Target, a probable [Fe-S]-dependent transcriptional repressor or one domain of it: MASLLQVRDALAICGSAQAQQLSRQLNAPLPLVQAMLDRLIALGKAECRVMDDGGCLSGACKHCPEGKACTTRVYRLKA

Starting antibody Fv: VH: QVQLQQSGPELVRPGASVKMSCKASGYDFTKQFLHWVKQRPGQALEWIGMIFPQYSYTTLNQKFRGKATLNVDKSSNTAYMQLSSLTSEDSAVYYCARLETSRSYWGQGTTLTVSS VL: DIQMTQSPASLSASVGETVTITCRASENIGNVLTWYQQKQGKSPQLLVYNANNLAEGVPSRFSGSGSGTQFSLKINSLQPEDFGGYFCQHEDELNITFGGGTKLEVK

Predicted structure:
């Protein structure tokens, strides 16, 4: 069960995170977590940085199916 | 073009329930929050709540808990709001809306009149 | 809960005048403040977002200002189509809050 507060609090604990990480931590569907992150950004509470392929910091990035488009969005709370 | 088409006016008796609709077009209905807002004549708007249609995930203003119920029918791109235990305080225009930072899209409103 | 106090509740002015409407938040809301116009019998229309950004298609005679707890909507050189209702809005993680509204009437 995810809420805007729970997503905000999870980011505070993690420092920064991908939407997939928050989806797993909160046991919530990825599209819902993404929508909540988008609202936190609209509220001025969070920010997103787009990382090149190097933003996939796990070895899983070299296993991207179909060869590419590892565009990674990393979210954090604004100061 | 994003459009939100609401159901027609309702005239009901106190104590009854009513269900009104908001049909969305021009965007992926399942992937955007849809809001409901109340406006009594000559008064401020009040936020009722919002729904994320893909999962029927709802957030209600605490003032409307037990009063309003939000649902969707994804196959028809239609959102519904049911109001229960109607009183004269529920007489108002009700809007559905998409509220984004730099844009807003509003339905035309549904007028509810609760009269004995 | 954050409360939005809007003033004045009603305002009379003539075409060509400049008017200012204010909105006060009960706590610091940064710049997360939206202004709407609502003509009688019509749905609201967005004027200003994030305190001072004009929405697309809004005439430059409208401007918003403020941050923190004090916000203003200014309308320079009023036109006949500017008479109607105006209200502010704030959203946070819990809910959406609207100001009480201002009715701008022709004198």
């Amino acid at each position: 069960m995810a809420s805007l507060l729970q997503v905000r609090d999870a980011l505070a604990i993690c420092g920064s995170a991908q939407a997939q990480q928050l989806s797993r931590q909160l046991n919530a569907p990825l599209p819902l977590v993404q929508a909540m992150l988008d609202r936190l950004i609209a509220l001025g509470k969070a920010e997103c940085r787009v990382m090149d392929d190097g933003g996939c910091l796990s070895g899983a990035c070299k296993h991207c199916p179909e060869g590419k488009a590892c565009t990674t969005r990393v979210y954090r709370l604004k100061a | 073009q994003v459009q939100l088409q609401q159901s027609g006016p309702e005239l009901v008796r106190p104590g009854a329930s009513v269900k009104m609709s908001c049909k969305a077009s021009g965007y992926d209905f399942t992937k955007q929050f849809l809001h409901w807002v109340k406006q009594r004549p000559g008064q401020a708007l009040e936020w009722i709540g919002m729904i994320f249609p893909q999962y029927s995930y709802t957030t209600l203003n605490q003032k409307f808990r037990g009063k309003a119920t939000l649902n969707v029918d994804k196959s028809s791109n239609t959102a519904y709001m049911q109001l229960s235990s109607l009183t004269s305080e529920d007489s108002a225009v009700y809007y559905c809306a998409r509220l984004e930072t730099s844009r807003s899209y509003w339905g035309q409103g549904t007028t509810l009149t609760v009269s004995s | 809960d954050i409360q939005m106090t809007q003033s004045p509740a009603s305002l009379s002015a003539s075409v060509g005048e400049t008017v200012t409407i204010t909105c006060r938040a009960s706590e610091n809301i940064g710049n997360v403040l939206t202004w709407y116009q609502q003509k009688q019998g019509k749905s609201p229309q967005l004027l200003v977002y994030n305190a001072n950004n004009l929405a697309e298609g809004v005439p430059s005679r409208f401007s918003g200002s403020g941050s923190g707890t004090q916000f203003s909507l200014k309308i320079n050189s009023l036109q006949p189509e500017d008479f109607g209702g105006y209200f502010c809005q704030h959203e946070d993680e819990l809910n959406i809050t609207f100001g009480g509204g201002t009715k701008l009437e022709v004198k």

The site was mostly helical, comprising target L4, L5, R8, P31, L32, A35, M36, R39, L40, A42 and L43, with M1, A2, S3, P29 and K45 in loops. At the start, aromatic residues of the antibody heavy chain (HC) covered the nonpolar patch around L32, while glutamates of the light chain (LC) paired with R8, R39 and K45. Antibody residues are numbered sequentially along each chain, and residues without an HC or LC label belong to the target. All structures and binding effects here came from computational prediction, not from laboratory tests.

## Round 1: HC Y55I and LC D92P

HC Y55I with LC D92P ranked worse than the parent sequence, the best design so far, and was dropped. In CDR-H2, HC Y55 had rested against P29, P31 and L32, while LC D92 in CDR-L3 only grazed L43. The variant could not be placed reliably. Either losing a flat ring or constraining the loop with proline may have been responsible.

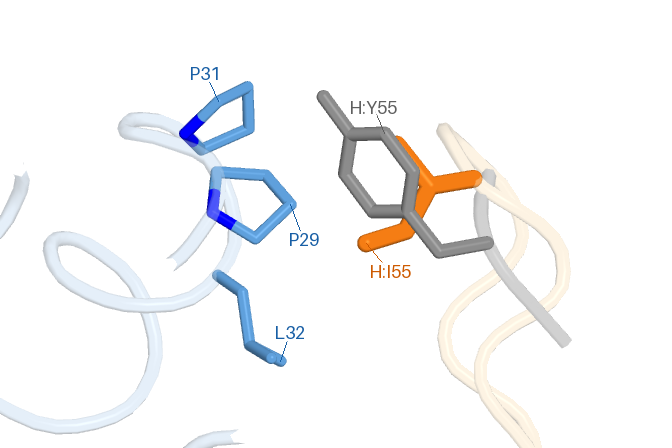
HC Y55I near target P29, P31 and L32, with the old side chain gray, the new one orange and target residues blue. Each close-up shows one of several predicted models, with close polar atoms joined by dashes; some don't hold up in repeat predictions, and the text doesn't count them.

## Round 2: HC F33S and HC Y57W

Combining HC F33S and HC Y57W was predicted to weaken binding, so neither was kept. HC F33 in CDR-H1 had touched A35 and R39. HC Y57 in CDR-H2 had contacted L32 and M36 and hydrogen-bonded to the A2 backbone. No dependable pose emerged to show whether serine's small size or tryptophan's bulk mattered more.

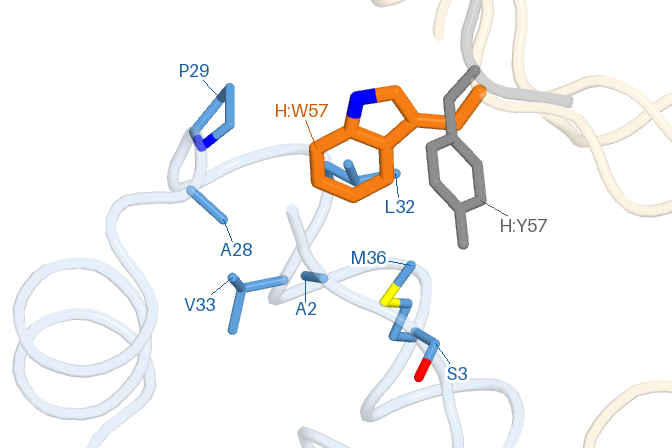
HC Y57W, laid onto the earlier design's pose, near target A2, S3, P29, L32 and M36.

## Round 3: HC Y55M and LC E91D

With HC Y55M and LC E91D, predicted binding was reduced, and the parent sequence stood. LC E91 in CDR-L3 had formed a salt bridge with R39 and touched L43. Aspartate keeps the charge with less reach, while methionine puts a flexible chain where a ring had met the prolines. The pose was too uncertain to separate these effects.

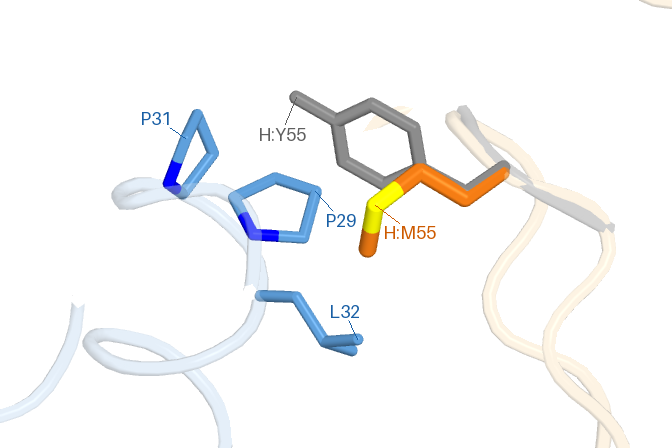
HC Y55M, laid onto the earlier design's pose, near target P29, P31 and L32.

## Round 4: LC E93Y

LC E93Y left predicted binding about unchanged and was not adopted. This CDR-L3 glutamate had formed salt bridges with R8 and K45 and touched L4 and L5. Tyrosine gave up the charge pairing but stayed against all of them and also reached L40 and L43. Elsewhere, HC F33 gained M36 and HC M50 gained R39, while HC Y57 lost A2. Added nonpolar contact may have offset the lost polar interactions.

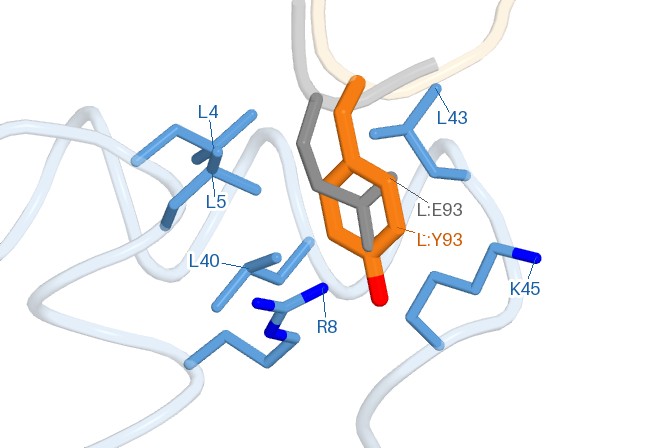
LC E93Y among target L4, L5, R8, L40, L43 and K45.

## Round 5: HC T101E

HC T101E ranked about level with the parent sequence, which was retained. The CDR-H3 threonine had only brushed A42, and the longer glutamate made fuller contact. HC F33 also gained M36, and HC H35 hydrogen-bonded to R39. Alanine offers no charge to pair with, which may be why the acid brought no clear benefit.

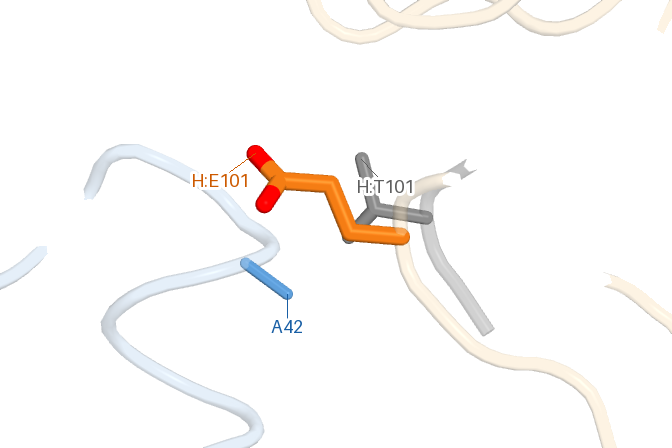
HC T101E beside target A42.

## Round 6: HC F52Y

HC F52Y was predicted to strengthen binding and entered the parent sequence. Both rings at this CDR-H2 position lay against L32 and A35, and the added hydroxyl made no identified hydrogen bond to the target. The only other change was that LC E93 lost its packing against K45. The contacts did not explain the gain.

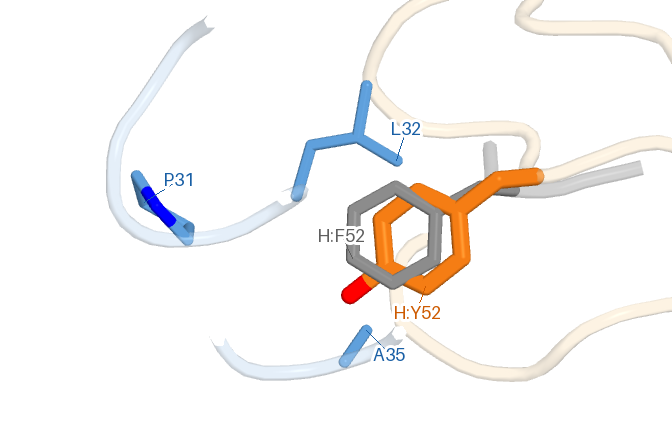
HC F52Y near target P31, L32 and A35.

## Round 7: HC Y57H

Predicted binding improved with HC Y57H, which was carried forward alongside HC F52Y. Tyrosine had touched M1, A2, L32 and M36. Histidine gave up M1 and M36 but preserved the A2 and L32 contacts, including the hydrogen bond to the A2 backbone. A smaller polar ring may fit more comfortably beside the target's N-terminus.

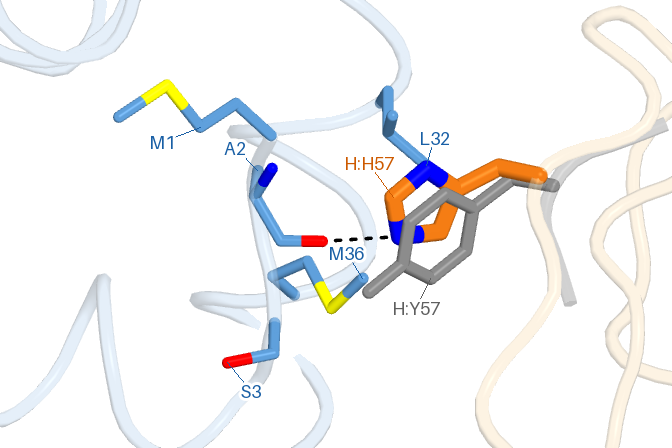
HC Y57H near target M1, A2, S3, L32 and M36.

## Round 8: HC F33I and LC L94I

The pair HC F33I and LC L94I was predicted to destabilize the complex and was discarded. HC F33 had spanned A35 and M36, whereas isoleucine reached only M36. In CDR-L3, LC L94 had touched L5, but its isomer held no consistent target contact. Isoleucine branches close to the backbone and may have lacked the reach at either position.

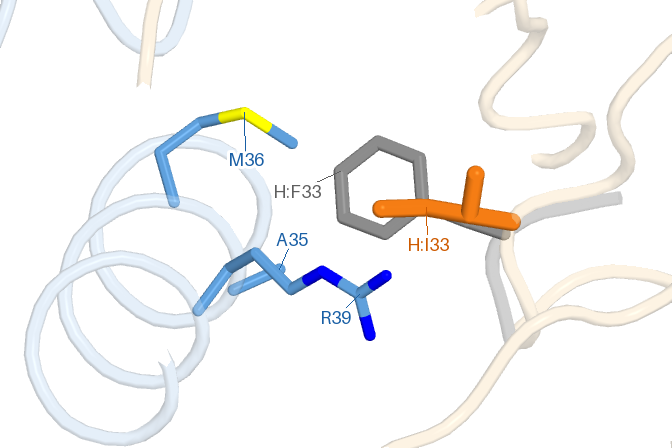
HC F33I near target A35, M36 and R39.

## Round 9: HC L99G

HC L99G ranked far worse, so leucine stayed. This CDR-H3 residue had hydrogen-bonded to R39 through its backbone, and the variant yielded no trustworthy pose. Glycine has the same backbone groups, so the leucine side chain probably helped hold the loop in a shape that presented them to R39.

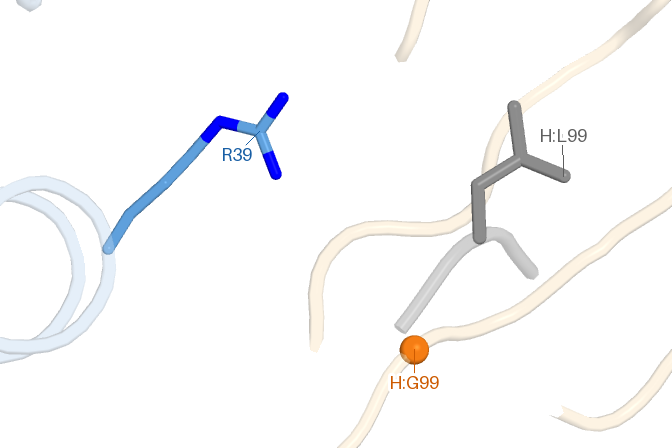
HC L99G beside target R39.

## Round 10: LC E91T

LC E91T was predicted to weaken binding greatly and was rejected. The short, neutral threonine still touched L43 but lost the salt bridge with R39. The hydrogen bonds from HC H35 and the HC L99 backbone to R39 disappeared too, as did the contact between HC Y55 and P31. New contacts from HC M50, HC H57 and LC E93 did not compensate. The glutamate probably positioned R39 for a network shared by both chains.

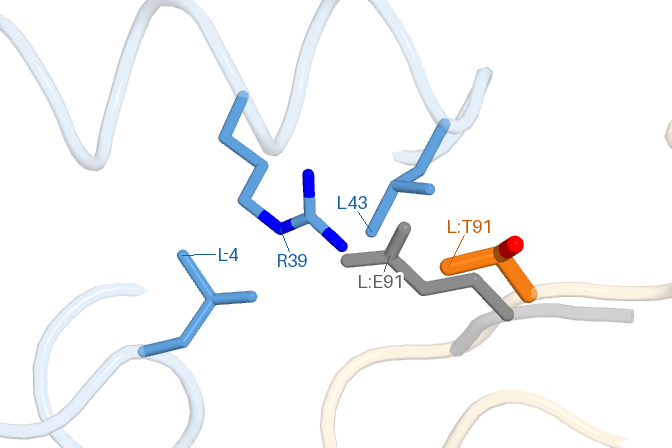
LC E91T near target L4, R39 and L43.

## Round 11: HC Y55F

After HC Y55F, predicted binding was essentially unchanged, and the parent sequence kept tyrosine. Phenylalanine covered P29, P31 and L32 just as tyrosine had. Aromatic faces sit well against proline rings, and the hydroxyl appeared dispensable.

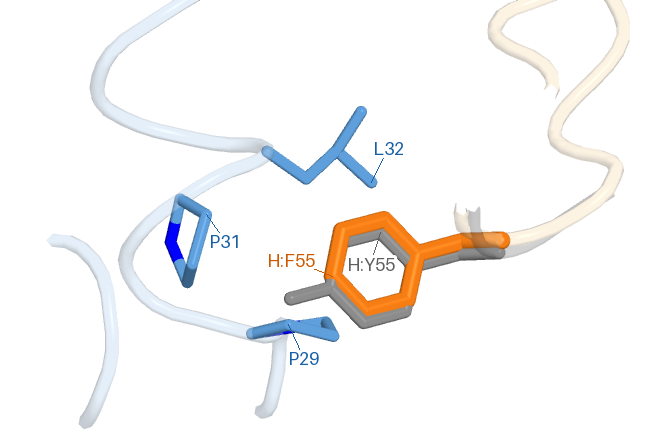
HC Y55F against target P29, P31 and L32.

## Round 12: HC Q32K and LC L94R

Together, HC Q32K and LC L94R were predicted to stabilize the complex, and both joined the parent sequence. Neither glutamine nor lysine at HC 32 in CDR-H1 made lasting contact with the target. LC R94 touched L5 as leucine had, plausibly through the nonpolar stem of its side chain. No new salt bridge appeared, so the gain was unexplained and could not be assigned to either substitution.

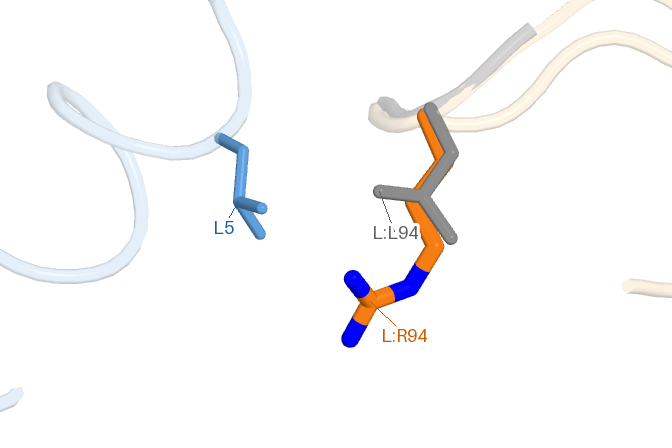
LC L94R beside target L5.

## Round 13: HC Y55F

Tried on the updated parent sequence, HC Y55F again ranked about the same and was not kept. Contacts with P29, P31 and L32 persisted, supporting the view that the ring did the work here.

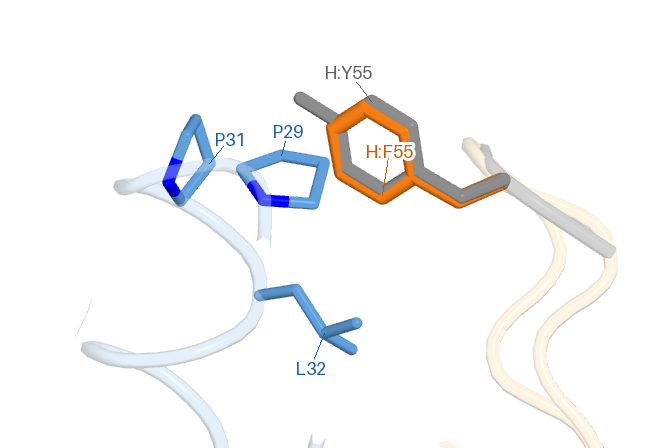
HC Y55F near target P29, P31 and L32.

## Round 14: HC H57Y

The reversion HC H57Y reduced predicted binding, so histidine remained. Histidine had touched M1 and L32 and hydrogen-bonded to the A2 backbone. Tyrosine kept these, added contact with A2, S3 and M36, and hydrogen-bonded to the S3 backbone, while HC F33 lost R39. As in round 7, the broader footprint was the less favored, possibly because the larger ring shifted neighboring packing.

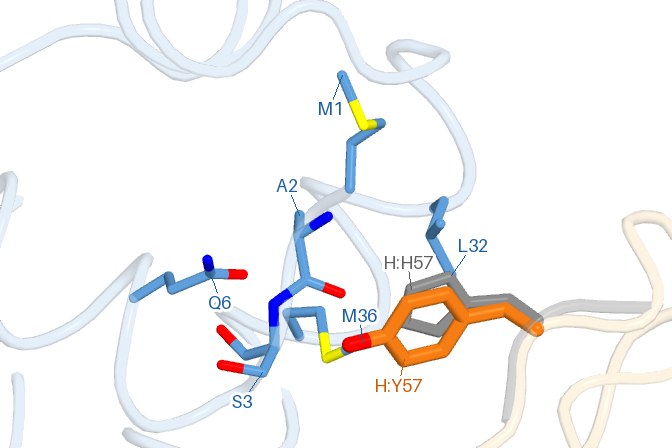
HC H57Y near target M1, A2, S3, Q6, L32 and M36.

## Round 15: HC D28T

HC D28T made no appreciable difference to predicted binding and was left out. Neither residue at this CDR-H1 position engaged the target consistently, so removing the negative charge probably had little to disturb.

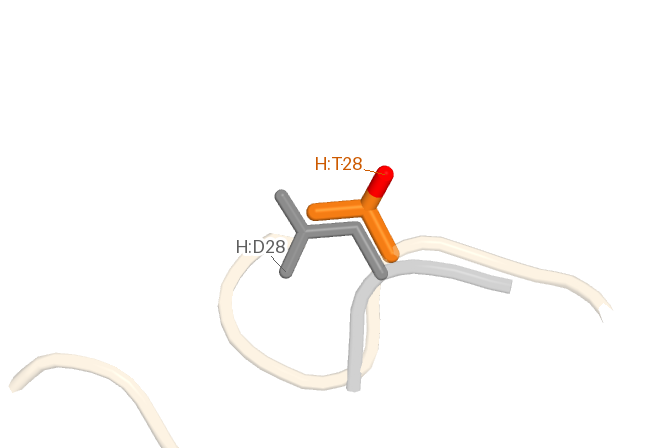
HC D28T, with no target residue close enough to be drawn.

## Round 16: HC T101L and LC E91D

HC T101L combined with LC E91D ranked far worse, and the parent sequence was retained. HC T101 had made only slight contact with A42, whereas LC E91 had held the R39 salt bridge. The variant had no reliable pose. Round 10 made the shortened acid the likelier cause, but neither substitution was tested alone.

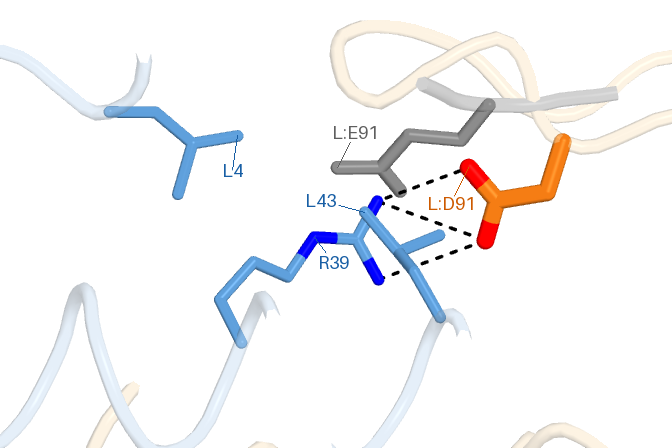
LC E91D near target L4, R39 and L43.

## The resulting design

The best design carried HC Q32K, HC F52Y, HC Y57H and LC L94R. It ranked far better than the start, and its interface was predicted with confidence.

Final sequence: VH: QVQLQQSGPELVRPGASVKMSCKASGYDFTKKFLHWVKQRPGQALEWIGMIYPQYSHTTLNQKFRGKATLNVDKSSNTAYMQLSSLTSEDSAVYYCARLETSRSYWGQGTTLTVSS VL: DIQMTQSPASLSASVGETVTITCRASENIGNVLTWYQQKQGKSPQLLVYNANNLAEGVPSRFSGSGSGTQFSLKINSLQPEDFGGYFCQHEDERNITFGGGTKLEVK

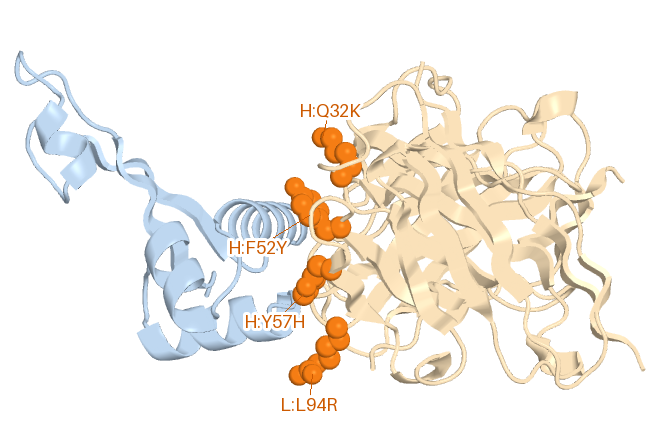
The whole final complex, with the target pale blue, the binder pale orange and side chains that differ from the start as orange spheres.

## What the target wants from a binder

The predictions favored a network around R39: a salt bridge from LC E91, with hydrogen bonds from HC H35 and the HC L99 backbone. They argued strongly against threonine at LC 91 and glycine at HC 99. Aspartate at LC 91 also fared poorly, though only in pairs.

Across the nonpolar patch from P29 to M36, the predictions favored rings: tyrosine or phenylalanine at HC 55, tyrosine over phenylalanine at HC 52, and histidine over tyrosine at HC 57, where it hydrogen-bonded to the A2 backbone. Phenylalanine at HC 33 covered A35, M36 and R39. Every variant that removed the ring at HC 33 or HC 55 ranked worse, although each carried a second substitution.

Near L4, L5, R8 and K45, either glutamate or tyrosine served at LC 93. Arginine at LC 94 was favored together with lysine at HC 32, while HC 28 and HC 101 tolerated the single substitutions tried. Extra contacts alone did not improve predicted binding, so the predictions favored preserving the R39 network and choosing each ring for its fit.